Student: The target is a phasin domain-containing protein from Halochromatium: MNLNDNMKTLNDLTNNSVERMTALGELNMKVAERMATRQMDLFGRWMEQGTKLMRAATEARGYSDLYKTQVDMTKEASEQMMAESKTSLQLATETRDEYRAWFEATMAEMRKGGGLVEATAKA

The starting nanobody, numbered sequentially along its chain, is: QVQLVESGGGLVQAGGSLRLSCAASESIFGIRYMGWFRQAPGPEREFVATIRWNGGIQYYRNSVKGRFTISRDNAKNTVYLQMNNMKPEDTAVYYCAAIKSYYPVDARYADYWGQGTQVTVSS

Predicted complex (target, then binder):
């Protein structure tokens, strides 16, 4: 094995590793944006619920009215929790699948690199 | 009033491709997401794909992930769905939706709907 063959092998492994790390960094930034957007949406929903609760408390005209309002708001909150659960599950599944794809692509590139290093060492 | 106009539906052979377009008649104040739901014979509209109107976050139903791609052109108030490698189970009426709510994968919380376009995949 001459010096030029060793230097080419090292350069290929380095470039491949940089490509894999760059792809991971881009994925991490995409996931971070996704999480930040969901947090902003959750805070917005929270503020809307708080406003509804305060309005109901200031406008109540007795126990019967307050009780009916609480029942209605509880039902609405339950439905919104289910809708939030669907959205959160979709986000988690998407995130898991994206990291799995990166891992599988990275392992495939490492197997190729391992075979090249082995062949080069034998020659 | 805001109207959503779908186009691009039709008949396709299994394995084929279609591209759906949906144009809003005017900008929608407070819009968070746009996208596509579909209804096969039956009572429910199921989530297909949605995209955040101001950002790069996309949601896909698991069964269409890797085959369908959602995109947008904010200058034209238009969302697109590229459907590749279509299967007979993709046969449905596809509805464009504009979403001001926090729940992009739940049809109950979509604010504006198109008229629907039939997509049929023959086996």
């Amino acid at each position: 094995m001459n010096l030029n063959d060793n230097m080419k092998t090292l350069n290929d492994l380095t470039n491949n590793s940089v490509e894999r790390m760059t792809a991971l960094g881009e994925l991490n930034m995409k996931v971070a944006e996704r999480m930040a957007t969901r947090q902003m949406d959750l805070f917005g929903r929270w503020m809307e619920q708080g406003t509804k609760l305060m309005r109901a408390a200031t406008e109540a005209r007795g126990y019967s009215d307050l009780y009916k309002t609480q029942v209605d708001m509880t039902k609405e909150a339950s439905e919104q929790m289910m809708a939030e659960s669907k959205t959160s599950l979709q986000l988690a599944t998407e995130t898991r699948d994206e990291y799995r794809a990166w891992f599988e692509a990275t392992m495939a590139e490492m197997r190729k690199g391992g075979g090249l290093v082995e062949a080069t060492a034998k020659a | 009033q805001v109207q959503l106009v779908e186009s691009g539906g039709g008949l396709v052979q299994a394995g084929g491709s279609l591209r759906l377009s949906c144009a809003a008649s005017e900008s929608i104040f407070g819009i968070r997401y746009m996208g596509w739901f579909r209804q096969a014979p039956g009572p429910e509209r199921e989530f297909v794909a949605t995209i955040r109107w101001n950002g790069g976050i996309q949601y896909y139903r698991n069964s269409v992930k890797g085959r369908f791609t959602i995109s947008r052109d904010n200058a034209k108030n238009t969302v697109y769905l590229q459907m590749n490698n279509m299967k007979p189970e993709d046969t449905a009426v596809y509805y464009c939706a504009a979403i001001k709510s926090y729940y992009p994968v739940d049809a109950r919380y979509a604010d504006y709907w198109g008229q629907g376009t039939q997509v049929t995949v023959s086996s």

Tutor: Everything said here about binding comes from computed structures and outcomes, not from measurements.

Student: The first swap is Y102G, in the binder's CDR3. Tyr102 lies against the target's Asp41, Gly44, Arg45 and Glu48, hydrogen-bonds to Glu48, and bonds to Arg38 through its own backbone. What happens?

Tutor: The variant is far inferior by the score, and no reliable pose emerges. Glycine removes the whole ring and loosens the backbone, so the loop probably loses an anchor on this helix. The starting sequence remains the working design.

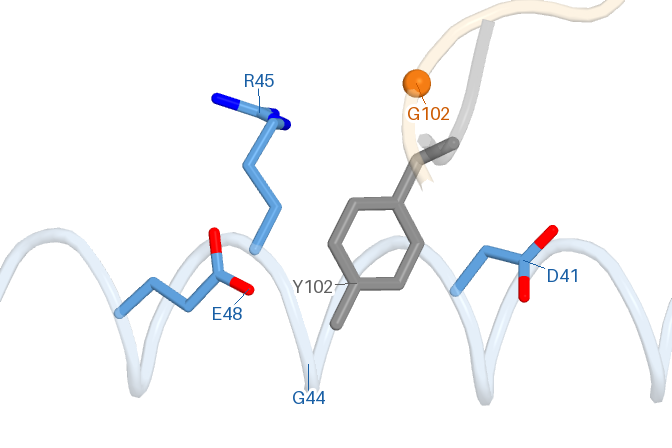
Y102G overlaid on the earlier pose, with the old side chain gray, the new residue orange and target Asp41, Gly44, Arg45 and Glu48 blue. These views use one predicted model apiece and draw its polar contacts as dashes; the discussion ignores those that don't recur across predictions.

Student: What about R32E in CDR1, where the binder's Arg32 only grazes the target's Asp41?

Tutor: By the score it is far inferior, with no dependable placement on the target. The swap puts a negative charge near an aspartate, so repulsion is a plausible cause. Even a light contact may matter electrostatically.

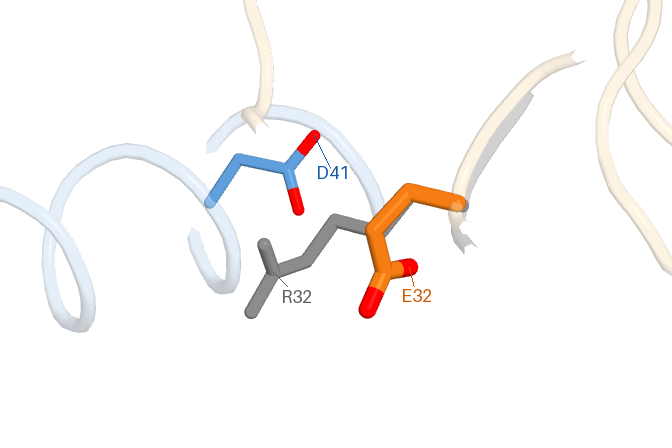
R32E overlaid on the earlier pose, beside target Asp41.

Student: Y109R replaces a CDR3 ring that rests on the target's Gln80 and Ala83.

Tutor: That gives a far inferior score and an uncertain pose. Alanine offers only a small nonpolar surface, which a charged arginine may cover poorly.

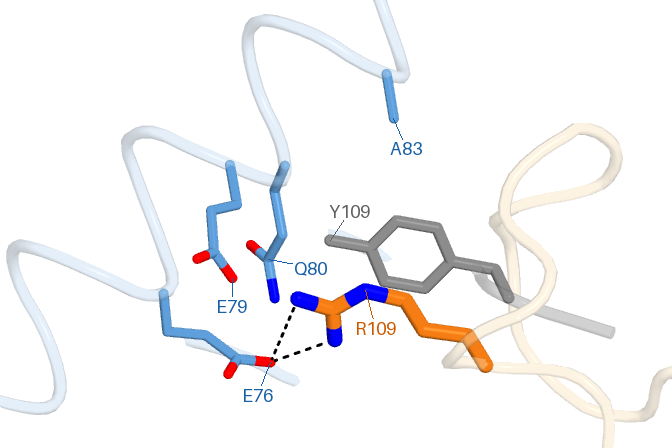
Y109R with target Glu76, Glu79, Gln80 and Ala83.

Student: Next is Q58T in CDR2, where Gln58 just brushes the target's Glu94.

Tutor: This one is superior by the score and becomes the working design. Thr58 hardly reaches Glu94 either, but the binder's neighboring Ile57 gains contact with the target's Glu33. Threonine favors extended strands and may steady this stretch, so the benefit is probably indirect.

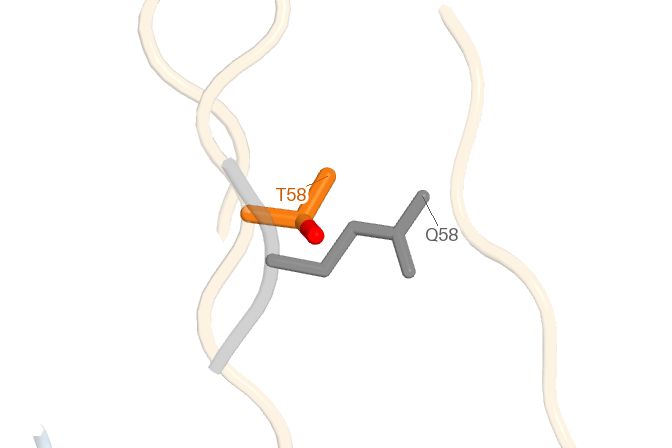
Q58T, with no target residue close enough to be drawn.

Student: Now Y102G is tried with Thr58 present. Tyr102 covers the same target residues, though its side chain here hydrogen-bonds to the backbone of Gly44 instead of to Glu48.

Tutor: Again it is far inferior by the score, and the pose is unreliable. Since the hydrogen-bond partner varies between designs, the ring's packing may be the more basic requirement.

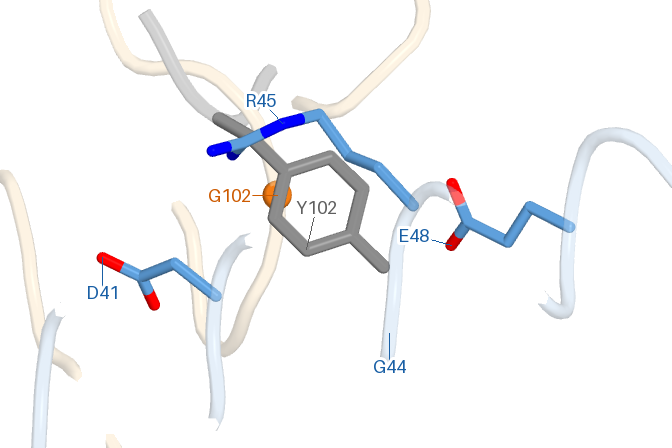
Y102G with target Asp41, Gly44, Arg45 and Glu48.

Student: And Y102R, putting a long side chain against that same target stretch from Asp41 to Glu48?

Tutor: The score marks it as far inferior too, without a trustworthy pose. Arginine could in principle pair with either acid, but it would also sit near the target's Arg45. A flat ring probably fits better over Gly44, where the lack of a side chain exposes the helix backbone.

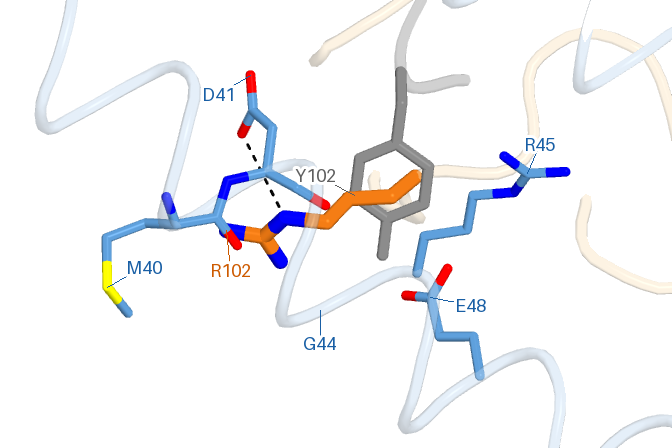
Y102R with target Met40, Asp41, Gly44, Arg45 and Glu48.

Student: I57V trims one carbon from a CDR2 residue touching the target's Glu33, Arg34 and Thr37.

Tutor: The result is far superior by the score, and it is carried forward along with Thr58. Val57 keeps Glu33 and Thr37 but lets go of Arg34. The binder's Gly56 gains a backbone hydrogen bond to Glu33, and its Asn62 gains a hydrogen bond to the target's Gln90. The smaller side chain may let CDR2 settle closer, apparently outweighing two costs: the binder's Lys65 loses its salt bridge to the target's Asp97 and comes near the like-charged Arg34.

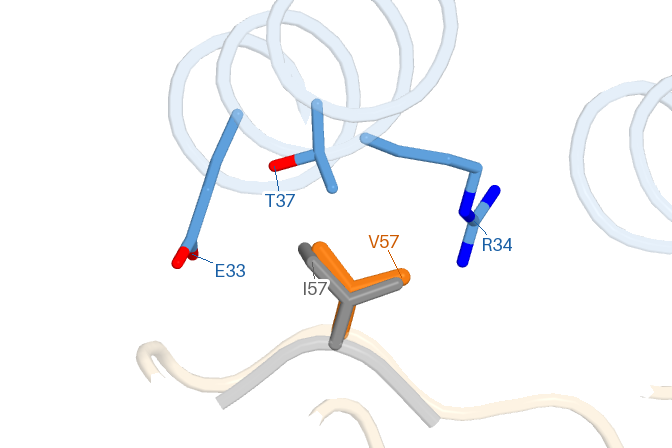
I57V with target Glu33, Arg34 and Thr37.

Student: Back in CDR3, Tyr103 packs against the target's Arg45, Gln80, Ala83 and Glu84. How does Y103R fare?

Tutor: It comes out far inferior by the score, and the complex cannot be modelled with confidence. The ring spans two helical stretches of the target. Arginine probably fills that space badly, and it brings positive charge toward Arg45.

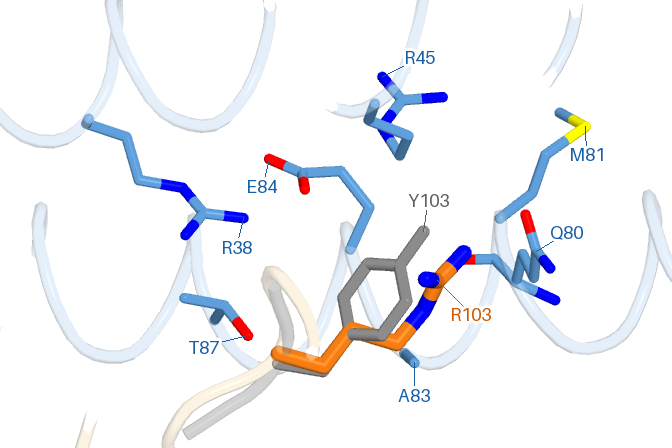
Y103R overlaid on the earlier pose, with target residues including Arg45, Gln80, Ala83 and Glu84.

Student: Y103F removes only the hydroxyl from the same ring.

Tutor: The score is about level, so the working design keeps tyrosine. Phe103 meets the same target residues. Together with the arginine result, this suggests that the ring matters and the hydroxyl is dispensable.

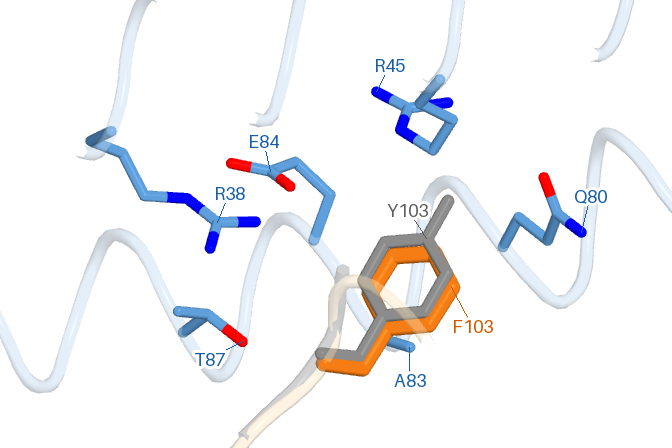
Y103F with target residues including Arg45, Gln80, Ala83 and Glu84.

Student: G56N adds a side chain in CDR2, where the backbone of Gly56 bonds to the target's Glu33.

Tutor: It is essentially tied by the score and is not kept. Asn56 makes the same backbone bond. Asparagine can adopt many of the turn shapes glycine does, which may explain the tolerance.

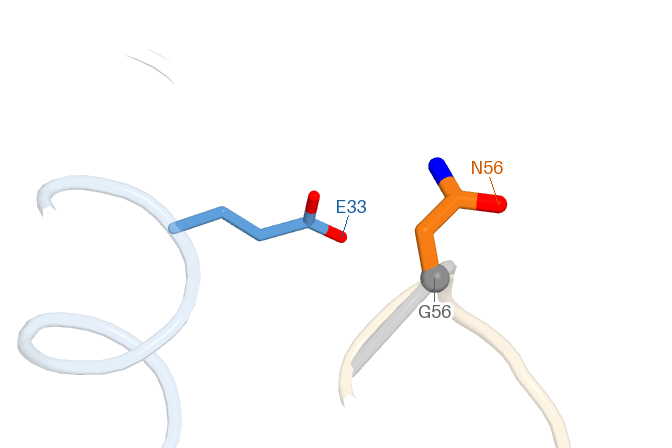
G56N beside target Glu33.

Student: The binder's Arg108, in CDR3, sits near another positive charge, the target's Lys86. What does R108K do?

Tutor: It leaves the score much as it was, so arginine stays. Lys108 forms a salt bridge with the target's Glu79 and no longer crowds Lys86. That looks favorable, but exposed ion pairs often add little because water competes for both partners.

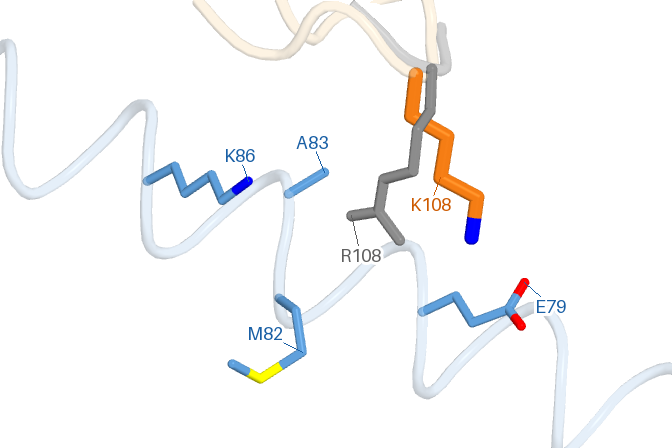
R108K with target Glu79, Met82, Ala83 and Lys86.

Student: I28L changes a CDR1 residue with no consistent target contact.

Tutor: Neither superior nor inferior by the score, it is set aside. Leu28 also stays off the target, so this similar side chain probably leaves the interface undisturbed.

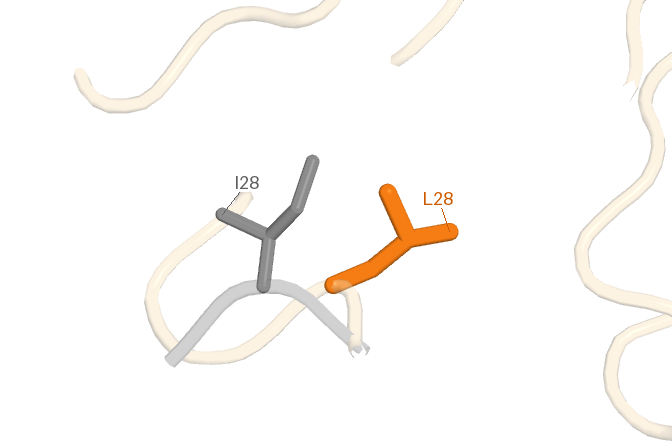
I28L, with no target residue near enough to show.

Student: Then comes Y59N in CDR2. Tyr59 lies across the target's Thr87, Gln90 and Leu91.

Tutor: The variant proves far inferior by the score and has no convincing pose. Asparagine is short and polar, and likely cannot cover leucine and the methyl group of threonine as a ring does.

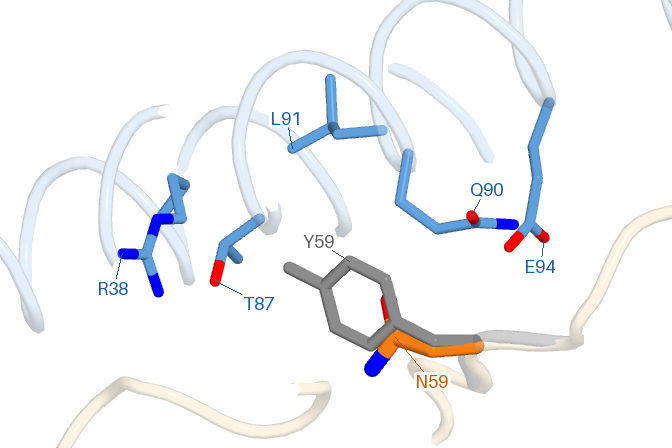
Y59N overlaid on the earlier pose, with target residues including Thr87, Gln90 and Leu91.

Student: Y109M revisits the binder's Tyr109, which now hydrogen-bonds to the backbone of the target's Gln80 as well as packing against Gln80 and Ala83.

Tutor: The score shows little difference, and tyrosine is retained. Met109 touches Glu79 and Ala83 and lacks that hydrogen bond. Since methionine is tolerated and arginine, in an earlier design, was not, uncharged bulk over Ala83 seems more important than an aromatic ring.

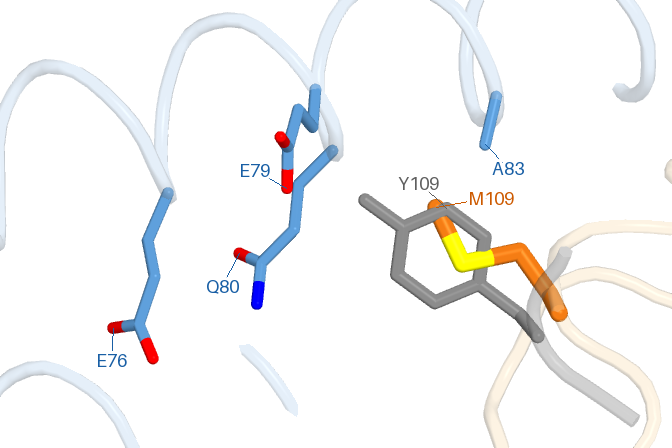
Y109M with target Glu76, Glu79, Gln80 and Ala83.

Student: What about G55S, at a CDR2 glycine that only skims the target's Glu33?

Tutor: It is far inferior by the score and is dropped. Ser55 makes slight contact with Glu33 and Thr37, while the binder loses both the Gly56 bond to Glu33 and the packing of Tyr59 against Gln90 and Leu91. The turn may need glycine's backbone freedom, so that even a small side chain shifts its neighbors.

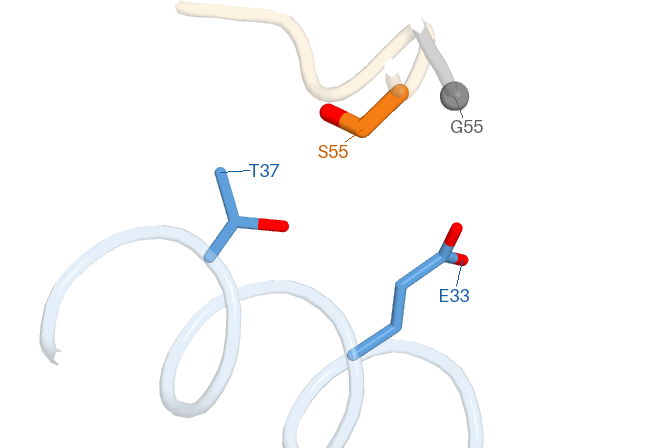
G55S with target Glu33 and Thr37.

Student: T58E puts an acid where the binder's Thr58 lightly touches the target's Glu94.

Tutor: The two are about even by the score, so threonine stays. Glu58 remains just as marginal to Glu94, perhaps too distant for much repulsion. Glutamate has no special preference for strands, so my earlier explanation is doubtful. The contacts do not show why threonine was superior to glutamine.

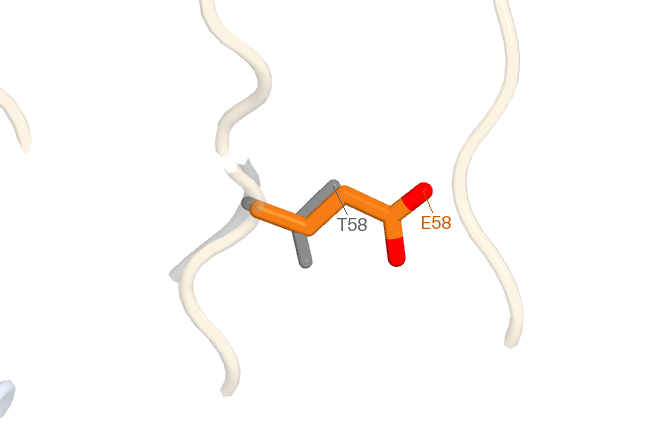
T58E, with no target residue within drawing range.

Student: Which design is best overall?

Tutor: The one carrying Q58T and I57V. It is far superior to the start by the score, though its predicted interface is only moderately confident. Its sequence is: QVQLVESGGGLVQAGGSLRLSCAASESIFGIRYMGWFRQAPGPEREFVATIRWNGGVTYYRNSVKGRFTISRDNAKNTVYLQMNNMKPEDTAVYYCAAIKSYYPVDARYADYWGQGTQVTVSS

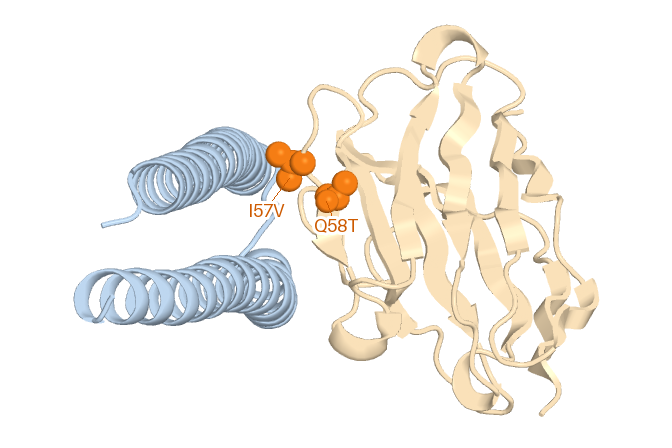
The final complex, with the target pale blue, the binder pale orange and the side chains changed by Q58T and I57V as orange spheres.

Student: So what does this target want from a binder?

Tutor: The predictions favor broad, uncharged side chains laid against its helices. On the binder, that means tyrosine at 102 over the target's Gly44, tyrosine or phenylalanine at 103 between Arg45 and Ala83, tyrosine at 59 over Thr87 and Leu91, and tyrosine or methionine at 109 against Ala83. In CDR2 they favor a compact valine at 57, glycine at 55, and threonine or glutamate at 58.

Polar contacts surround this packing, although no round tests them directly. The binder's Tyr33 and Arg52 engage the target's Asp41, its Asp106 pairs with Lys86, and its Lys65 pairs with Glu94 and Glu98.

The predictions argue against shrinking the binder's rings at 59 or 102, putting arginine at 102, 103 or 109, adding serine at 55, or placing an acid at 32 near the target's Asp41.